# Fitting a minibinder to a PPM-type phosphatase domain

How can a small helical protein hold on to a surface that mixes greasy side chains with charged and polar ones? It must cover the former without stranding the latter away from water and bonding partners. That is the problem posed by this site on a PPM-type phosphatase domain-containing protein from Capnocytophaga.

Target sequence: MKFTIKGFVTNKQSELYSDCADSYAFDTKKHRFAISDGVSISFFSEIWSQILVDNYVKDSCEVNSEFISECQKEWQEKIEEIVHLPNVKWFVKTKYSKKDFAAATFIGLEFLQDEKKWIAQFIGDSFLFFVPKNCSDFQYVLKYPSKRDFVFDNYPDYLASTENNQRGELYTSVEEKIKEGTFFLMTDALSEWFISEMKKDIKSAVDLLVNIENQKDFLKIIQEQRDENLLKNDDSTVLIIEVTNDEQEEFSYSVAHFTNLKNRDFKEQKIDEHIPNKQKENQELSVFDKF

Starting binder, 88 residues: MSEDDREILERLKEIAERAQEVYDRIMERSGDDGEEAKEDSEELAQLQQELLEIIAQAANSDNLYLRSKSQKLMDQLNILIEFNREHQ

Computed backbone of the complex, before any changes:
């Protein structure tokens, strides 16, 4: 089986690239893919979402309480390092003193090469979609979360960066066969838009995303959909995995594109972020968040 | 950036600096500094009032980023007000 990978990410229109709390990752040796939507009002959710996706794709272990505990330790260590840097601003120190935590949604996807199965682990309002090859009926689109009456609101379930602050449960689903078609891992704004577009015309919706070749084309589509009020102005991230049967037992991977728009180092984000000319004006305005 | 927008930005910077000074005083405060705690509460109330005026001024700006940042600073200031209450 052959897997073709594309990844695209962009921030809210009114924010900097460095403010984006969406994270995604993959590892083709582990056959693992992950996406996480950091709750932007929580404390260092961009660090938390990144730790979750990176550790998932590097490991071969189940996402369980031990996995989460190790991620929490790593997050705590990074926070301790940051808050003790010189010139850390009062609102960061205040939140740290109040023991604020990060919250993020999570989706992990693993392809089992020997069993020809796939596993999804998920919590929150980010979505995994599988659209079979030549699908023409939305009823045959597989999605997780699978709840028929799912409501996109401001109160998602999430993994928390500190003990006893998780909201909701992490679910695991096993699918007994890897079929030809396309997997999509999407954060909530893009998921809500994609569900709506597929209900109108599955082929058009799928082709719109699958035919994106670079970040510039992705940004153009996102801006057009936002301007038409079809897509909410929120961080927007998609990981696209096309599956074709090449008559081989071993899995082969082709990375067609993978965008990394930001440096998540708090020190660099605070002091010396390199931004295009248009972003220099916004950098001056963002000084209040960092000082 | 317009002249009005730059003025708003400078006023926001001043509020952020004064908020930092209040935070520093709270962290250095000994348990028997009742007059200092009262003065800090009064300064925070003053900062809140000044920031409300700036938010109203920024609402007339076409700069969406400036309007968003003004609201974010109010959220941060309210966190500091609550923090001060917890340390009295």
């Amino acid at each position: 089986m052959k897997f073709t990978i594309k990844g695209f990410v962009t921030n809210k229109q009114s924010e900097l690239y460095s403010d984006c709390a969406d994270s995604y990752a993959f590892d083709t040796k582990k056959h693992r893919f992950a996406i996480s939507d950091g709750v932007s009002i929580s404390f260092f959710s961009e660090i938390w979402s990144q730790i979750l996706v990176d550790n998932y794709v590097k490991d071969s272990c189940e996402v369980n309480s031990e996995f989460i505990s190790e991620c929490q330790k790593e997050w705590q260590e990074k926070i301790e390092e940051i808050v003790h840097l010189p010139n850390v601003k009062w609102f960061v120190k205040t939140k740290y003193s109040k023991k604020d935590f990060a919250a993020a949604t999570f989706i992990g996807l693993e392809f089992l090469q020997d069993e020809k199965k796939w596993i999804a682990q998920f919590i929150g309002d980010s979505f995994l979609f599988f659209v079979p090859k030549n699908c023409s009926d939305f009823q045959y689109v597989l999605k997780y979360p699978s709840k028929r009456d799912f409501v996109f609101d401001n109160y998602p379930d999430y993994l928390a960066s500190t003990e006893n602050n998780q909201r909701g449960e992490l679910y695991t689903s096993v699918e007994e066969k890897i079929k030809e078609g396309t997997f999509f891992l999407m954060t909530d704004a893009l998921s809500e838009w994609f569900i709506s577009e597929m209900k109108k015309d599955i082929k058009s919706a799928v082709d719109l995303l699958v035919n994106i070749e670079n970040q510039k084309d992705f940004l153009k589509i996102i801006q057009e959909q936002r301007d038409e009020n079809l897509l909410k102005n929120d961080d927007s991230t998609v990981l696209i995995i096309e599956v074709t049967n090449d008559e081989q037992e071993e899995f082969s991977y082709s990375v067609a594109h993978f965008t990394n728009l930001k440096n998540r180092d708090f020190k660099e984000q605070k002091i010396d972020e390199h931004i295009p000319n248009k972003q220099k004006e916004n950098q001056e305005l963002s000084v209040f968040d960092k000082f | 950036m317009s002249e009005d927008d730059r003025e708003i930005l400078e006023r926001l910077k001043e509020i952020a600096e004064r908020a930092q000074e209040v935070y520093d005083r709270i962290m250095e405060r000994s348990g028997d500094d009742g007059e200092e705690a009262k003065e800090d509460s009064e300064e925070l109330a003053q900062l809140q009032q000044e920031l409300l005026e700036i938010i109203a001024q920024a609402a007339n700006s076409d700069n969406l980023y400036l309007r968003s940042k003004s609201q974010k600073l109010m959220d941060q200031l309210n966190i500091l007000i609550e923090f001060n209450r917890e340390h009295q």

All structures and binding effects here are computed predictions, not measurements. Every change is in the binder, and each mutant is compared with the parent sequence, meaning the best design so far. The starting binder has no reliably predicted position on the target.

## 1. Mutant Q76I, L77I

Problem: What happens to binding when helix 3 takes Q76I and L77I?

Solution: It is predicted to go down. Beta-branched isoleucine suits a helix less well than glutamine or leucine, which may matter, but neither design docks reliably enough for contacts to explain the loss. Both changes are dropped.

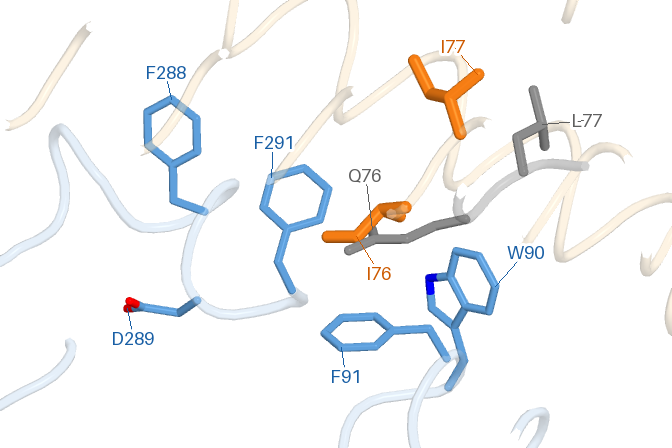
Q76I and L77I near target W90, F91 and F288, with old side chains gray, new ones orange and target residues blue. Only one of the repeated predictions is pictured each time, with dashes for its possible hydrogen bonds; the discussion ignores those that don't recur across predictions.

## 2. Mutant D75H

Problem: Is D75H, in helix 3, affinity-enhancing, affinity-reducing or affinity-neutral?

Solution: Affinity-neutral, by prediction. A negative charge gives way to a polar ring, but the binder's placement remains uncertain. The parent sequence stays.

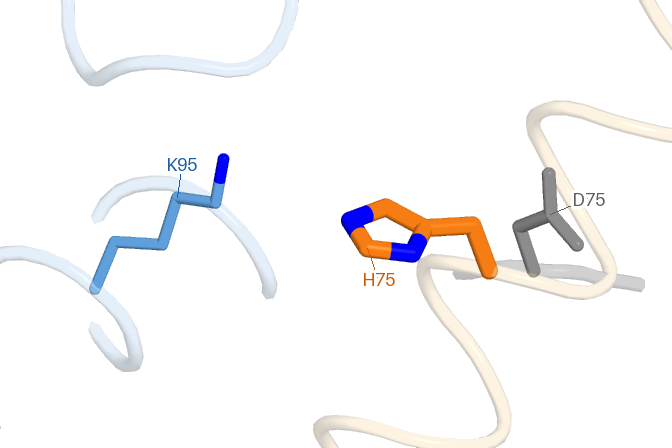
D75H with target K95.

## 3. Mutant Y65Q, L80H

Problem: Should Y65Q with L80H count as a gain-of-binding mutant?

Solution: No, predicted binding is about the same. Helix 3 becomes more polar at both positions, with no trustworthy contacts before or after. Neither change is kept.

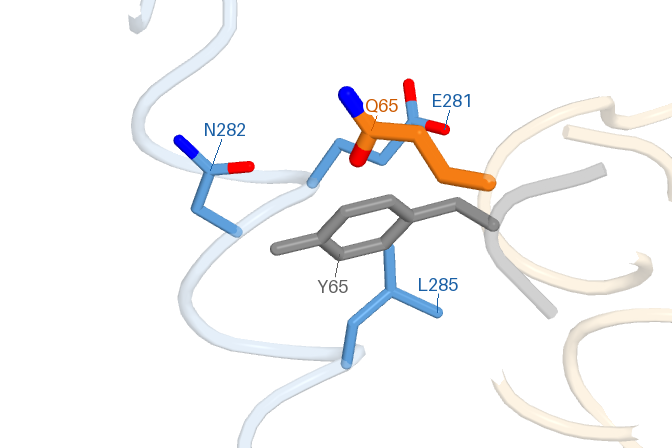
Y65Q near target E281, N282 and L285, with the old binder laid onto the new pose.

## 4. Mutant Y23M, Q76G

Problem: Do Y23M in helix 1 and Q76G in helix 3 reduce affinity?

Solution: Yes, the pair is expected to reduce it and is discarded. Losing a ring and adding a helix-loosening glycine could each cost something, but without a dependable pose this is conjecture.

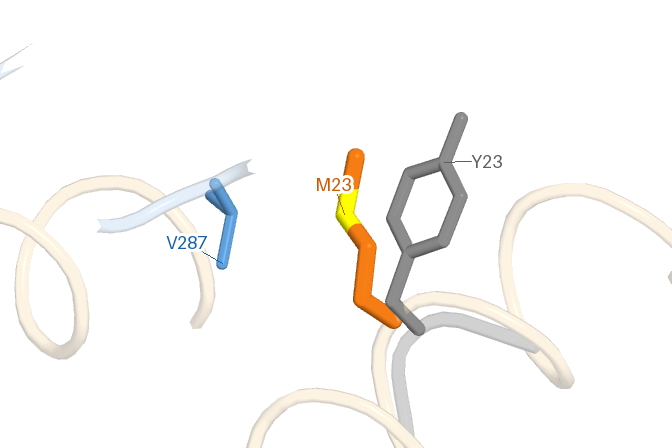
Y23M near target V287, with the old binder laid onto the new pose.

## 5. Mutant A16Y, L80V

Problem: Do A16Y in helix 1 and L80V in helix 3 strengthen, weaken or preserve binding?

Solution: They weaken it, by this estimate. One side chain grows considerably and the other shrinks, and the docking is too uncertain to blame either. The parent sequence stands.

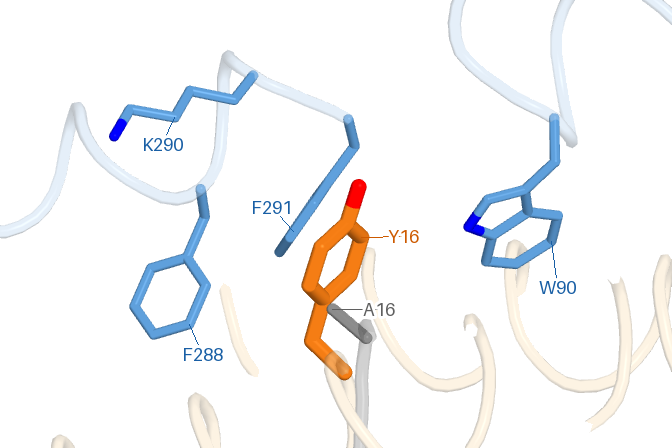
A16Y near target W90, F288, K290 and F291.

## 6. Mutant Y23R, F83L

Problem: What happens to binding with Y23R in helix 1 and F83L in helix 3?

Solution: It likely goes down. Two aromatic rings disappear and a positive charge arrives, though there are no reliable contacts to reveal a cause. The pair is dropped.

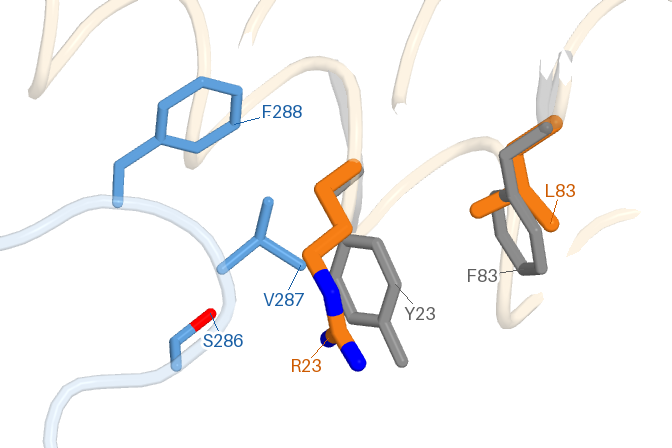
Y23R and F83L near target S286, V287 and F288, with the old binder laid onto the new pose.

## 7. Mutant R6Y, Y23Q, K69N

Problem: How would you categorise R6Y and Y23Q in helix 1 combined with K69N in helix 3?

Solution: As affinity-reducing, by prediction, so none is kept. The binder sheds two positive charges and still finds no settled position, leaving the loss unexplained.

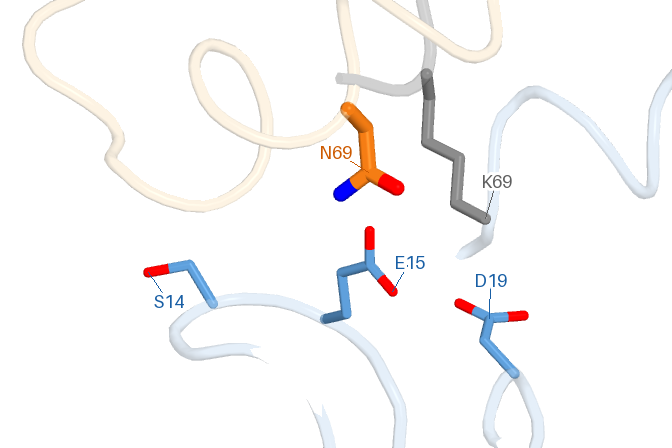
K69N near target S14, E15 and D19, with the old binder laid onto the new pose.

## 8. Mutant L12N, Q76H

Problem: Is L12N in helix 1 with Q76H in helix 3 a gain-of-binding mutant?

Solution: Yes, it is predicted to gain binding, and it becomes the parent sequence. A credible pose now appears. Binder N12 rests against target F288, while H76 contacts target F91 and F291 and hydrogen-bonds to the F291 backbone. Histidine offers both a flat ring and hydrogen bonding, a combination that isoleucine and glycine lack. That may suit this aromatic patch, although the credit cannot be separated from L12N.

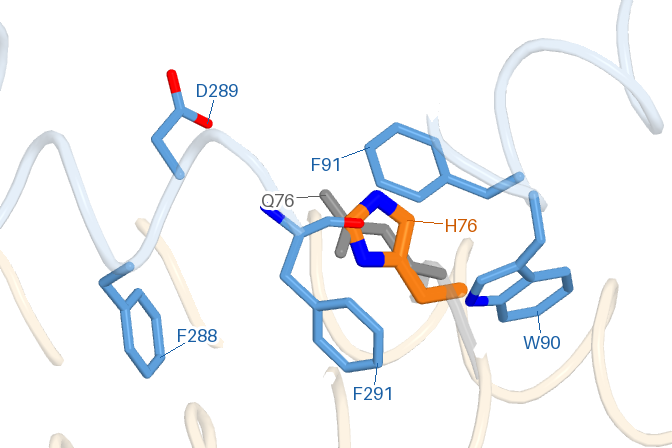
Q76H among target W90, F91, F288 and F291.

## 9. Mutant A16N

Problem: Does A16N reduce affinity for the target?

Solution: No, it raises predicted affinity and is carried forward. In helix 1, alanine touches target F291, whereas asparagine hydrogen-bonds to target W90. A compact polar group apparently serves better here than a methyl.

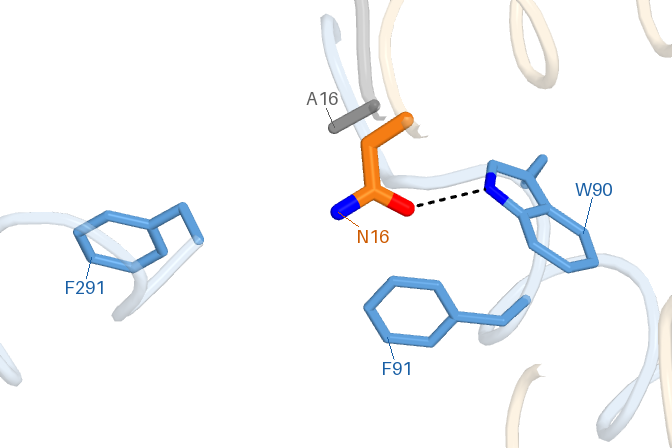
A16N with target W90, F91 and F291.

## 10. Mutant E10I, K69M

Problem: What is your best estimate of the effect of E10I with K69M?

Solution: Binding is preserved, by this estimate, and the parent sequence stays. Position 10 in helix 1 has no lasting target contact either way. Binder K69 forms a salt bridge with target D289, which methionine only grazes, suggesting that this charge pair is dispensable.

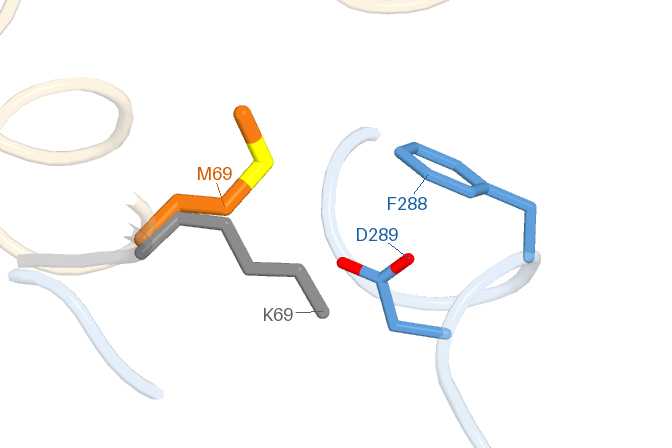
K69M with target F288 and D289.

## 11. Mutant E3P, K69Q, I79G

Problem: What happens to binding with E3P in helix 1 plus K69Q and I79G in helix 3?

Solution: It likely goes up, and all three are kept. Position 3 makes no steady contact before or after. Q69 trades the salt bridge to target D289 for packing against target F288. I79 lies against target W90, T94 and K95, whereas glycine just brushes W90.

The binder also shifts: its L9, Y23 and L73 gain contacts with target V287, T94 and F288 respectively, while its E86 loses a salt bridge to target K98. Removing bulk at 79 may allow a better overall fit, but no change is tested alone.

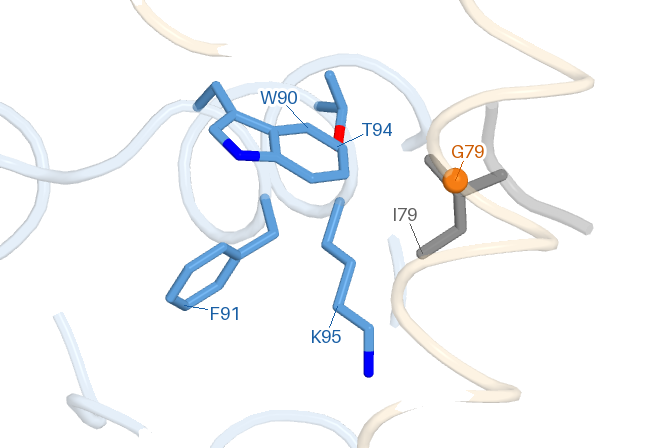
I79G with target W90, F91, T94 and K95.

## 12. Mutant E82S

Problem: Does E82S, in helix 3, enhance affinity, reduce it or leave it alone?

Solution: It is predicted to be neutral and is not kept. Glutamate and serine both sit against target K98, so the negative charge seems to add little in this parent sequence.

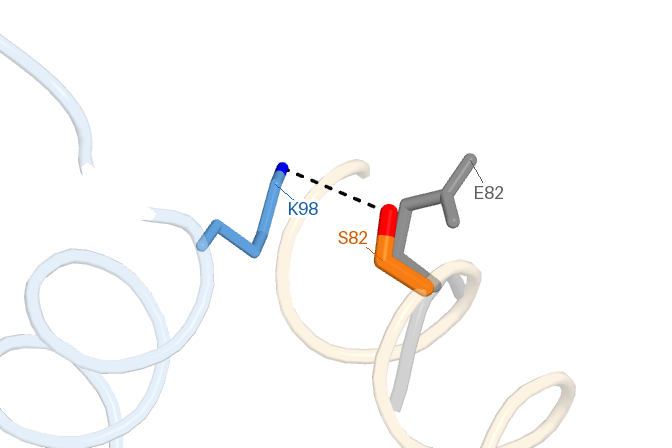
E82S with target K98.

## 13. Mutant N16S, Y23F

Problem: Should N16S with Y23F, both in helix 1, count as a gain of binding?

Solution: Yes, a gain is predicted, and both carry forward. Like asparagine, S16 hydrogen-bonds to target W90, but it adds a second bond through its own backbone, perhaps because the shorter side chain permits a closer approach. F23 retains tyrosine's contacts with target W90, K93 and T94, so the hydroxyl appears unnecessary.

Elsewhere, binder Q69 bonds to the backbone of target V287, and binder K72 gains a salt bridge with target E15. Binder L9 loses touch with V287, and binder D75 loses a salt bridge to target K95.

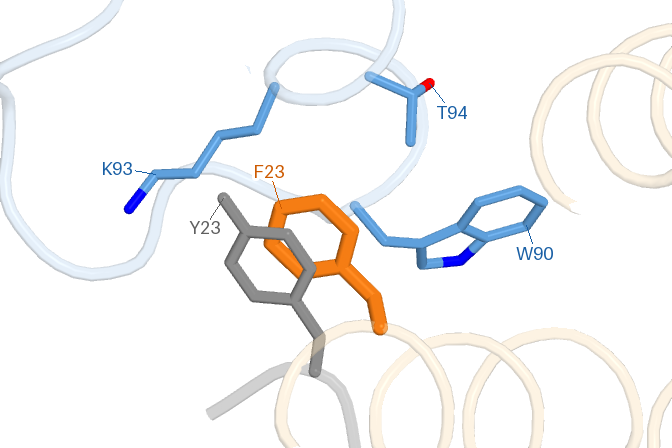
Y23F with target W90, K93 and T94.

## 14. Mutant M1Q, L80Y

Problem: Do M1Q, at the N-terminus, and L80Y reduce affinity?

Solution: Yes, predicted affinity falls sharply, and both are dropped. In the parent sequence, M1 covers target L285 and L80 touches target W90; the mutant no longer docks convincingly. Glutamine may be too polar, tyrosine too bulky, or both.

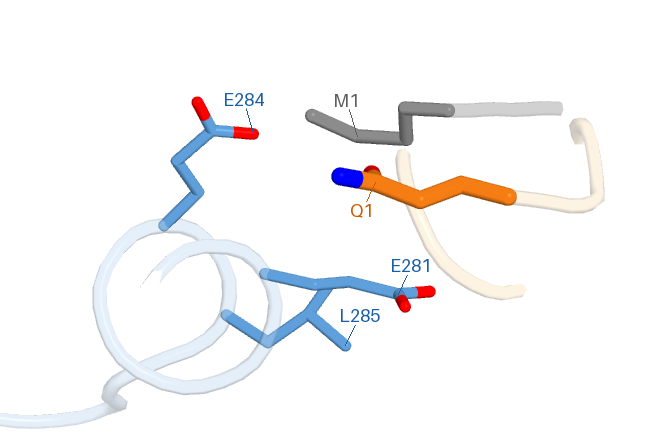
M1Q near target E281, E284 and L285.

## 15. Mutant Y65F, D75H

Problem: Do Y65F and D75H, both in helix 3, strengthen, weaken or preserve binding?

Solution: They strengthen it, by this estimate, giving a new parent sequence. F65 gives up tyrosine's hydrogen bond to target S286 but still nestles among target S14, E15, L16, N282, L285 and S286. H75 hydrogen-bonds to target K95, where aspartate has no steady contact. Binder Q69 and H76 also gain packing against target S286 and K95 respectively.

D75H is neutral in mutant 2, so either it needs a settled pose to help or Y65F supplies the gain.

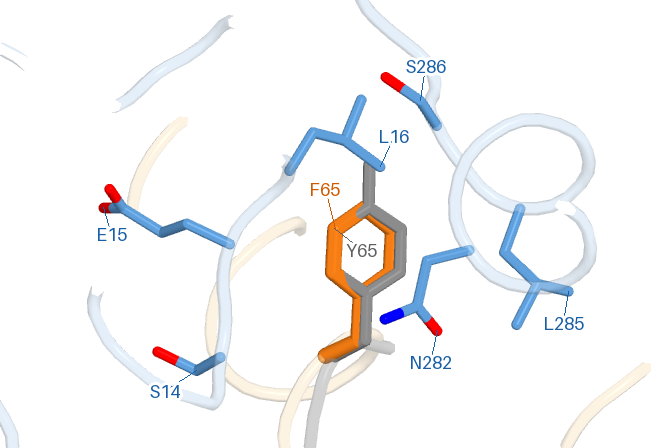
Y65F among target S14, E15, L16, N282, L285 and S286.

## 16. Mutant S16N

Problem: What happens to binding with S16N?

Solution: It is predicted to drop steeply, so serine stays. Asparagine keeps one hydrogen bond to target W90, but the bond from the binder's backbone is lost. Binder Q69 loses its contacts with target S286 and V287, and binder K72 its packing against target E15. New contacts from binder L9, N12 and L64 evidently do not compensate. Although asparagine beats alanine in mutant 9, it seems too large for the fit that serine allows.

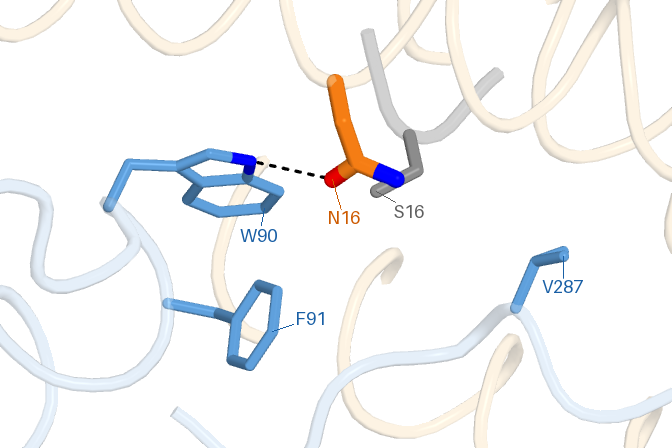
S16N with target W90, F91 and V287.

## What this target wants

The best design is mutant 15, which is predicted to bind far better than the start and has a confidently modelled interface. It carries E3P, L12N, A16S, Y23F, Y65F, K69Q, D75H, Q76H and I79G.

Final binder: MSPDDREILERNKEISERAQEVFDRIMERSGDDGEEAKEDSEELAQLQQELLEIIAQAANSDNLFLRSQSQKLMHHLNGLIEFNREHQ

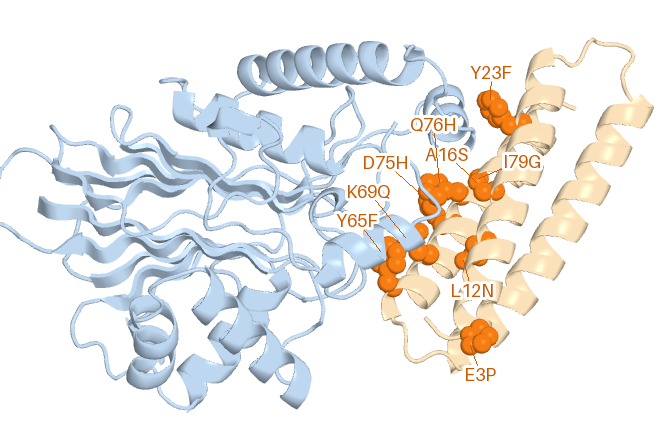
The final complex, with the target pale blue, the binder pale orange and side chains that differ from the start as orange spheres.

The predictions favor surrounding target W90, here with binder S16, A19, Q20, F23, L73, H76 and L80. Position 16 does best small and able to hydrogen-bond, and serine over asparagine is the clearest single preference. Rings suit 23 and 76, with H76 also reaching target F91, K95 and F288.

Around target L285, the favored design uses nonpolar M1, L9, F65 and L66. Polar partners complete the interface: binder Q69 bonds to target S286 and V287, K72 pairs with target E15 and D19, and H75 bonds to target K95. Binder F83 lies against target T94, S97 and K98, while E82 and E86 pair with K98, though the charge at 82 looks optional.

The predictions argue against enlarging S16 and against combining a polar residue at 1 with a bulky ring at 80. They favor a close fit around the target's aromatic residues over preserving every salt bridge.